Interviewer: The target is an acyltransferase from a Saprospiraceae bacterium: MVYSQGQLEIGRNFFANRFASIVAHERISIGDNVSIGQFTTVLDHDHAVQKRENSDDIYLEGYHTAPVEIGDNVWIGNHCMVVRGVRIGNNVVVGAHTLVHKDVPDNCLIMGVPYKIIKKI

The starting nanobody is: QVQLQESGGGLVQAGGSLRLSCAASGYTDSIAFMGWYRQAPGKEREFVAAILRGDFTLYADSVKGRFTISRDNAKNTVYLQMNSLKPEDTAVYYCAAHEDEDFAEEYWGQGTQVTVSS

How does it sit?

Designer: All structures and effects here are computed, not measured, and numbering is sequential along each chain, not an antibody scheme. The binder lies across several target strands and their loops. In CDR2, Leu52 and Phe56 flank target Trp75, which CDR3's Phe103 also touches. Binder Tyr37, His98 and Glu106 gather around target Lys119, while framework Phe47 rests on target Ile121.

Interviewer: The first trial pairs Arg53Glu with Leu58His in CDR2. What happens?

Designer: Computed binding goes down sharply, with no reliable placement for the binder. Arg53 had a backbone hydrogen bond to target Trp75, and Leu58 lay against target Asn73. The charge reversal or the more polar histidine could be responsible.

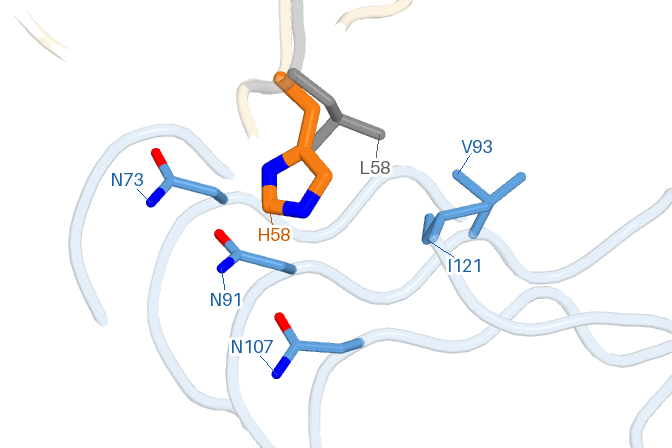
Leu58His laid onto the earlier pose near target Asn73 and Val93, with the old side chain gray, the new orange and target residues blue. In every panel, a dashed line is a polar contact in that particular model; a bond that most other predictions lack is treated as absent in the text.

Interviewer: What about Arg53Pro alone?

Designer: The predicted effect is positive. Proline keeps the backbone bond to target Trp75 and adds packing against it, perhaps also steadying the loop. Elsewhere, binder Phe33 reaches target Leu109 and binder Glu101 hydrogen-bonds to target Asn78. This becomes the baseline.

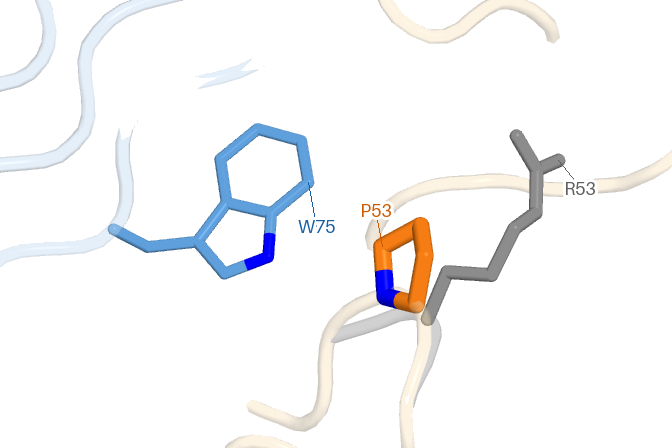
Arg53Pro beside target Trp75.

Interviewer: And Glu106Gln in CDR3?

Designer: Predicted binding is greatly reduced, and the pose becomes uncertain. Glu106 formed a salt bridge with target Lys119. Glutamine is similar in size but neutral, so the charge appears to matter.

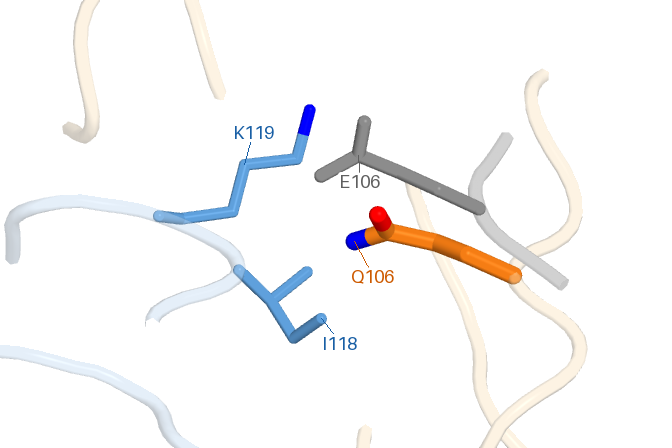
Glu106Gln near target Ile118 and Lys119.

Interviewer: How do Phe56Trp and Leu58Ala fare in CDR2?

Designer: They come out far behind in the prediction, without a dependable pose. Phe56 covered target Asn33 through Ser35 and Asn73 through Trp75. Tryptophan may be too bulky there, or alanine too short to replace Leu58 against target Asn73.

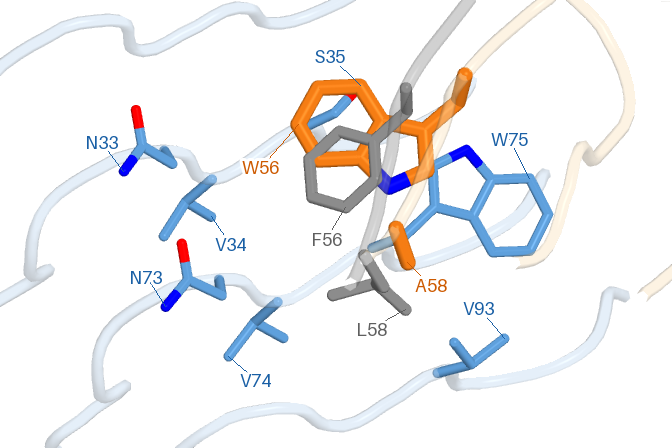
Phe56Trp and Leu58Ala by target Ser35, Asn73 and Trp75.

Interviewer: Next are Pro53Glu and Asp55Gly in CDR2, with Ala104Pro in CDR3.

Designer: The predicted effect is strongly negative. Glu53 only grazes target Trp75, losing proline's packing and backbone bond, and binder Glu101 lets go of target Asn78. Positions 55 and 104 make little or no contact before or after, so I suspect position 53, though the others could alter loop shape.

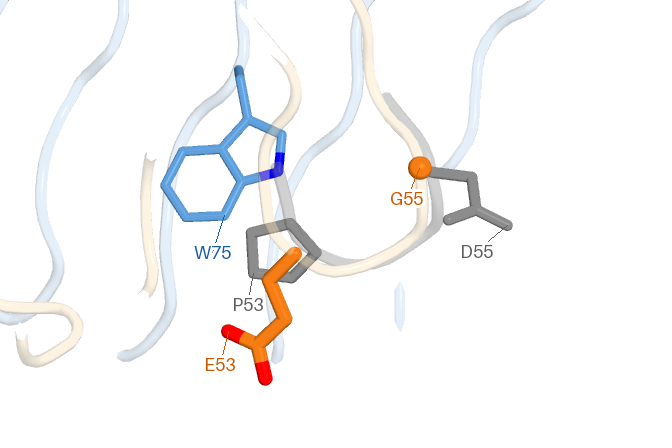
Pro53Glu and Asp55Gly with target Trp75.

Interviewer: What follows from Leu52Arg, Leu58Lys and Phe103Tyr?

Designer: Computed binding goes down a long way, and no convincing pose emerges. Leu52 and Phe103 both lay on target Trp75 and Val93, with Leu58 on target Asn73. Bringing positive charges and a hydroxyl to this largely nonpolar surface is plausibly costly, but their effects cannot be separated.

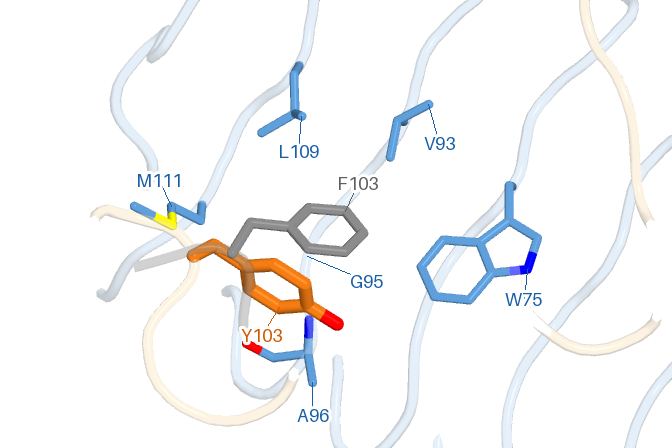
Phe103Tyr laid onto the earlier pose near target Trp75, Val93 and Leu109.

Interviewer: Take Pro53Trp with the CDR3 substitutions Ala96Gln and His98Asp.

Designer: That comes out well behind in the prediction. Binder Gln96 gains a hydrogen bond to target Lys119, and Asp98 replaces histidine's hydrogen bond with a salt bridge. But binder Glu106 loses its own bridge, Tyr37 stops packing on that lysine, and Trp53 scarcely meets target Trp75. The new partners may simply compete with the old.

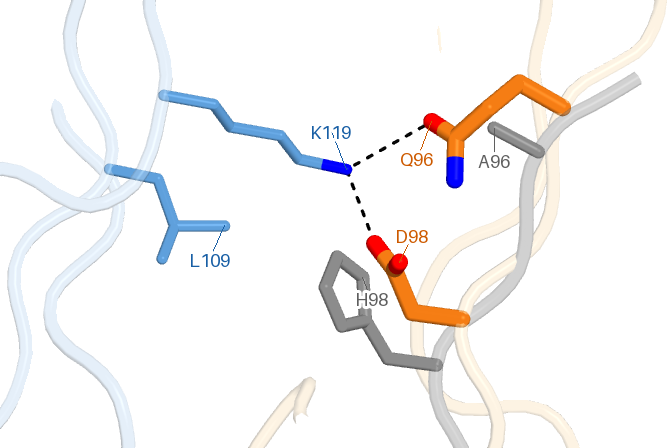
His98Asp and Ala96Gln near target Leu109 and Lys119.

Interviewer: And Phe56Ser by itself?

Designer: Predicted binding is much reduced, leaving no trustworthy pose. Serine cannot cover the patch between target Asn33 and Trp75 as the ring did, which suggests Phe56 is an anchor.

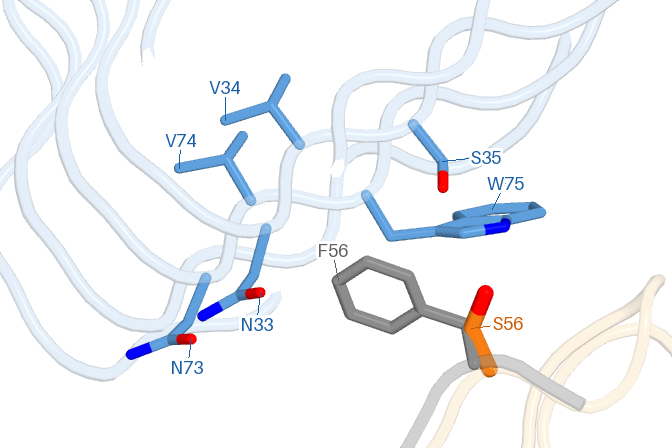
Phe56Ser among target Asn33, Ser35, Asn73 and Trp75.

Interviewer: What does Phe33Gln in CDR1 do alongside Leu52Asp?

Designer: The predicted effect is heavily negative, and the binder finds no settled position. Phe33 touched target Leu109, and Leu52 touched target Trp75 and Val93. Polar replacements probably give up hydration with little in return on that surface.

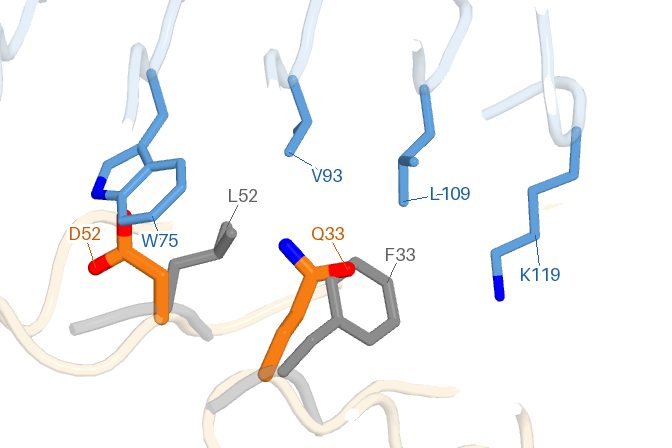
Phe33Gln and Leu52Asp laid onto the earlier pose by target Trp75, Val93 and Leu109.

Interviewer: Now Ile31Tyr in CDR1, with His98Phe and Asp100Leu in CDR3?

Designer: Computed binding goes up, and these join the baseline. Ile31 and Asp100 had no lasting contact. Tyr31 now lies against target Trp75, Asn78 and Ala96, hydrogen-bonding to Asn78's backbone. Leu100 meets target Trp75 and Gly95 and forms a backbone-to-backbone bond with target Ala96. Phe98 trades a hydrogen bond for packing on target Leu109 and Lys119.

Meanwhile, binder Phe33 shifts from target Leu109 to Ile121, and binder Ala104 reaches target Met111. Binder Tyr37 loses its packing on Lys119, and Glu101 its bond to Asn78. Broader nonpolar coverage may outweigh those losses.

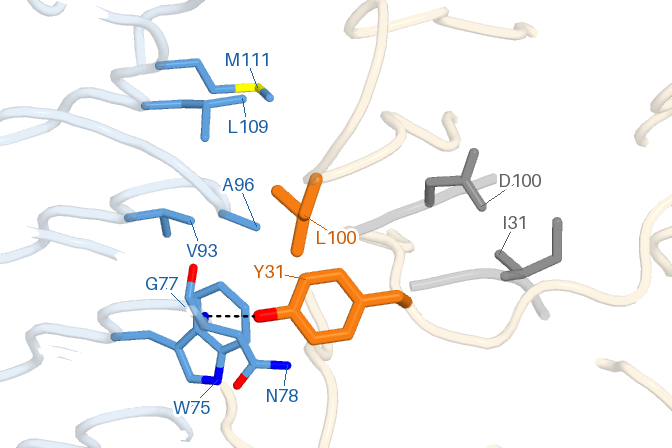
Asp100Leu and Ile31Tyr near target Trp75, Asn78 and Ala96, with the old binder laid onto the new pose.

Interviewer: What about Phe98Trp?

Designer: It comes out behind in the prediction. Tryptophan still contacts target Leu109 and Lys119, and binder Tyr37 regains its packing, but Glu106 loses the salt bridge. The larger ring may disturb the lysine's position.

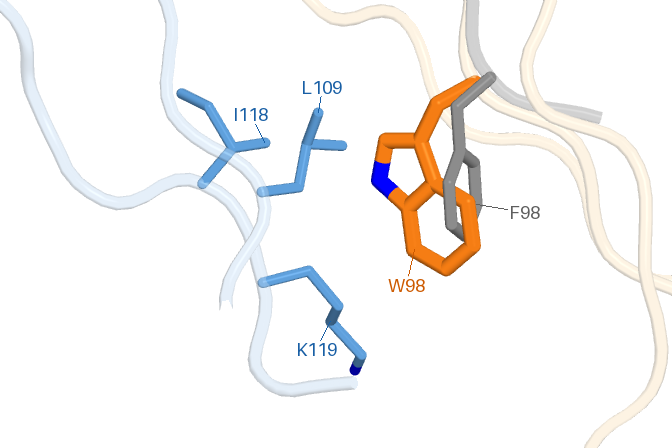
Phe98Trp beside target Leu109, Ile118 and Lys119.

Interviewer: Then Phe33Leu, Leu52Ile and Pro53Lys together?

Designer: Predicted binding is sharply reduced. Ile52 keeps leucine's contacts, but Leu33 holds only target Val93, where phenylalanine also reached Ile121, and Lys53 leaves target Trp75. Binder Leu100 picks up target Val93 and Leu109, and Ala104 moves from target Met111 to Ile118, apparently without compensating.

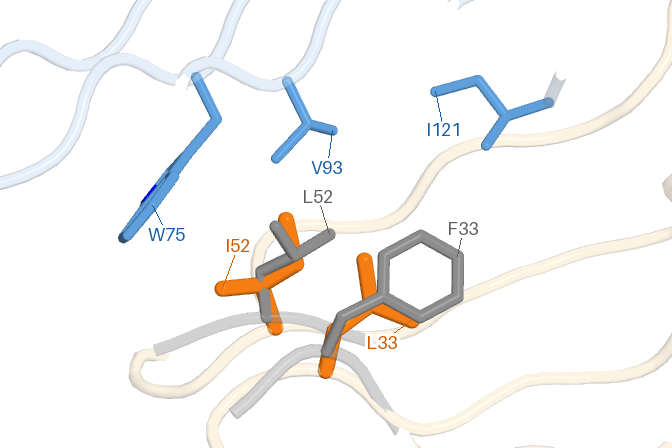
Leu52Ile and Phe33Leu by target Trp75, Val93 and Ile121.

Interviewer: How about Tyr31Phe with Phe56Pro?

Designer: Computed binding goes down steeply. Lacking the hydroxyl, Phe31 loses the hydrogen bond and just brushes target Asn78. Pro56 only skims target Ser35 and Trp75. Either loss could matter, even with binder Leu100 adding target Val93 and Leu109.

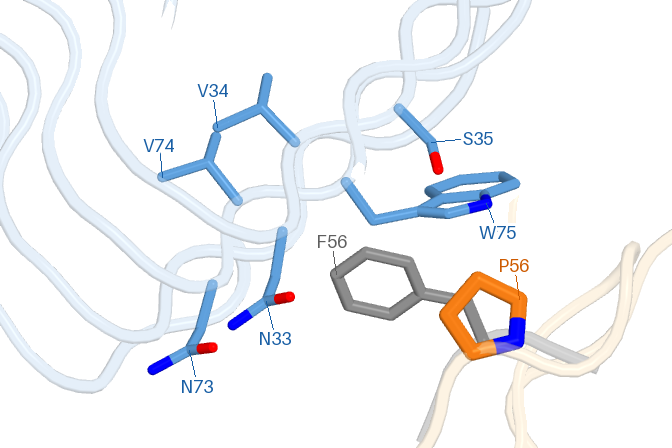
Phe56Pro near target Ser35, Asn73 and Trp75.

Interviewer: And Tyr31Glu alone?

Designer: The predicted effect is negative. Glutamate keeps none of tyrosine's contacts with target Trp75, Asn78 and Ala96. A flexible acid seems a poor substitute for the ring, and this single change supports Tyr31 contributing in its own right.

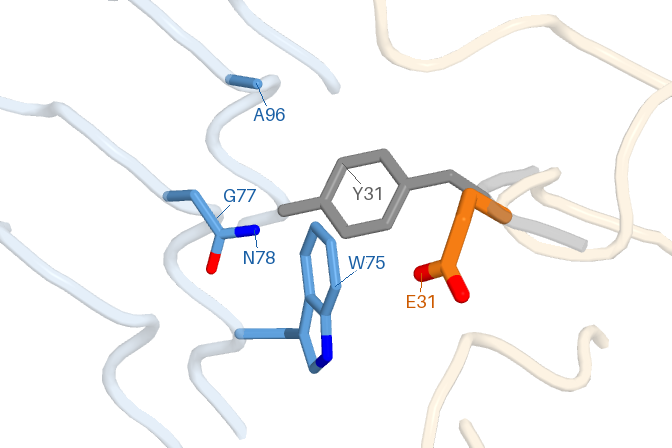
Tyr31Glu near target Trp75, Asn78 and Ala96.

Interviewer: What comes of Tyr31Ile, Phe33Trp and Leu100Gly?

Designer: The combination falls far behind in the prediction, with its placement in doubt. It removes Tyr31's ring and hydroxyl and Leu100's side chain, both on target Trp75, while enlarging the ring on target Val93 and Ile121. Lost packing, crowding and a looser CDR3 are all possible causes.

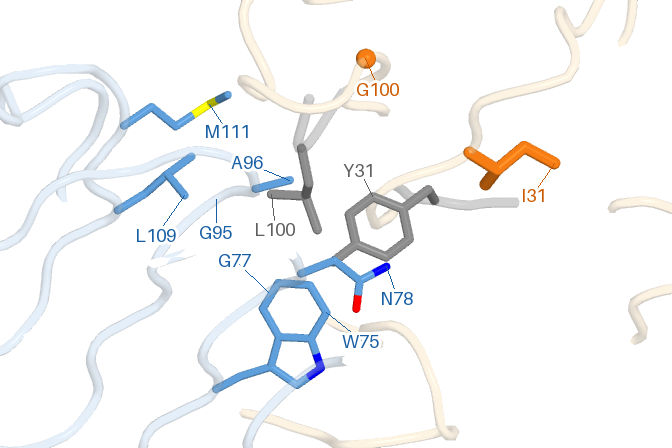
Leu100Gly and Tyr31Ile laid onto the earlier pose by target Trp75, Asn78 and Ala96.

Interviewer: And Tyr31Ser?

Designer: Predicted binding is reduced. Serine has a hydroxyl but makes no stable contact, presumably being too short to reach target Asn78 or cover Trp75. Binder Leu100 adds target Val93 and Leu109, evidently not enough.

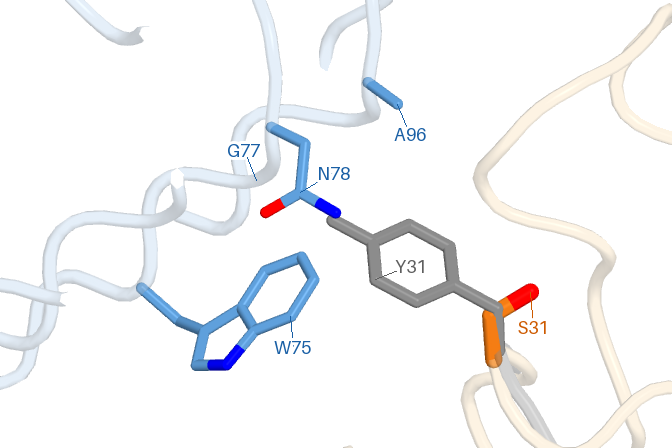
Tyr31Ser near target Trp75, Asn78 and Ala96.

Interviewer: What do Glu101Asp and Phe103Pro do in CDR3?

Designer: Predicted binding is improved, making this the baseline. Phe103 had already lost its steady contacts, whereas Pro103 nestles against target Met111 and Ile118, and binder Ala104 releases Met111. Position 101 is marginal with either acid. Proline's packing and rigidity are plausible explanations, though neither substitution is isolated.

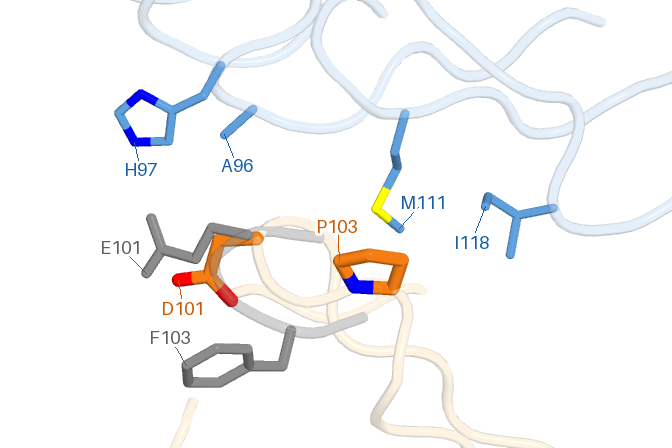
Glu101Asp and Phe103Pro near target Ala96, Met111 and Ile118.

Interviewer: And Phe98Tyr, Leu100Gly and Pro103Phe?

Designer: The predicted effect is strongly negative. Tyr98 hydrogen-bonds to target Lys119 but leaves Leu109, and Gly100 loses contact. Phe103 returns to its starting patch around target Trp75 and Val93, abandoning Met111 and Ile118. Binder Asp101 takes over the backbone bond to target Ala96 and Tyr37 packs on Lys119 again, but Tyr31 loses its hydrogen bond and much of its packing. This suggests Leu100 and Phe103 are alternative occupants of one site, with Leu100 better suited to Tyr31.

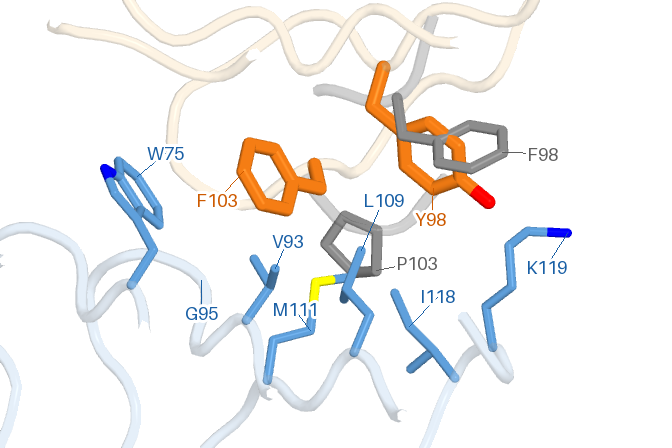
Pro103Phe and Phe98Tyr near target Trp75, Leu109 and Lys119, with the old binder laid onto the new pose.

Interviewer: Which design is best overall?

Designer: The one carrying Ile31Tyr, Arg53Pro, His98Phe, Asp100Leu, Glu101Asp and Phe103Pro. It comes out far ahead of the start in the prediction, with a confidently modelled interface: QVQLQESGGGLVQAGGSLRLSCAASGYTDSYAFMGWYRQAPGKEREFVAAILPGDFTLYADSVKGRFTISRDNAKNTVYLQMNSLKPEDTAVYYCAAFELDDPAEEYWGQGTQVTVSS

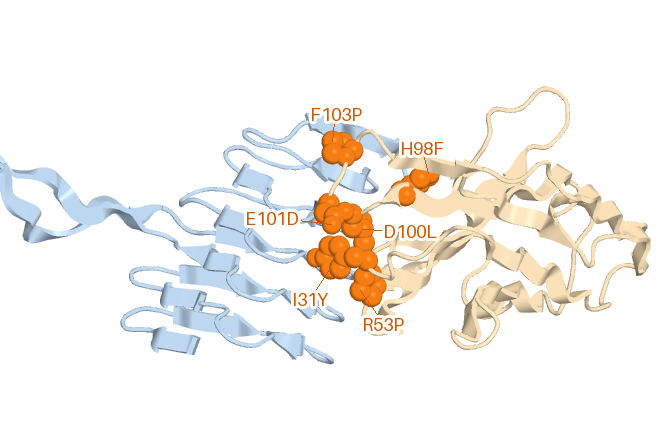
The final complex, with the target pale blue, the binder pale orange and side chains that differ from the start as orange spheres.

Interviewer: So what does this target want?

Designer: The predictions favor surrounding target Trp75 with nonpolar and aromatic side chains: binder Leu52, Pro53, Leu100, a broad phenylalanine at 56, and a tyrosine at 31 that also bonds to target Asn78's backbone. Binder Phe33 and Phe47 cover target Ile121, Leu58 meets Asn73, and Pro103 fits Met111 and Ile118. At target Lys119, they favor phenylalanine at 98 with a negative charge at 106.

They disfavor shrinking binder positions 31 or 56, neutralizing Glu106, or enlarging 98 to tryptophan. With less certainty, since those substitutions came in groups, they argue against charges at 52, replacing Pro53, glycine at 100, and crowding target Lys119 with extra polar partners.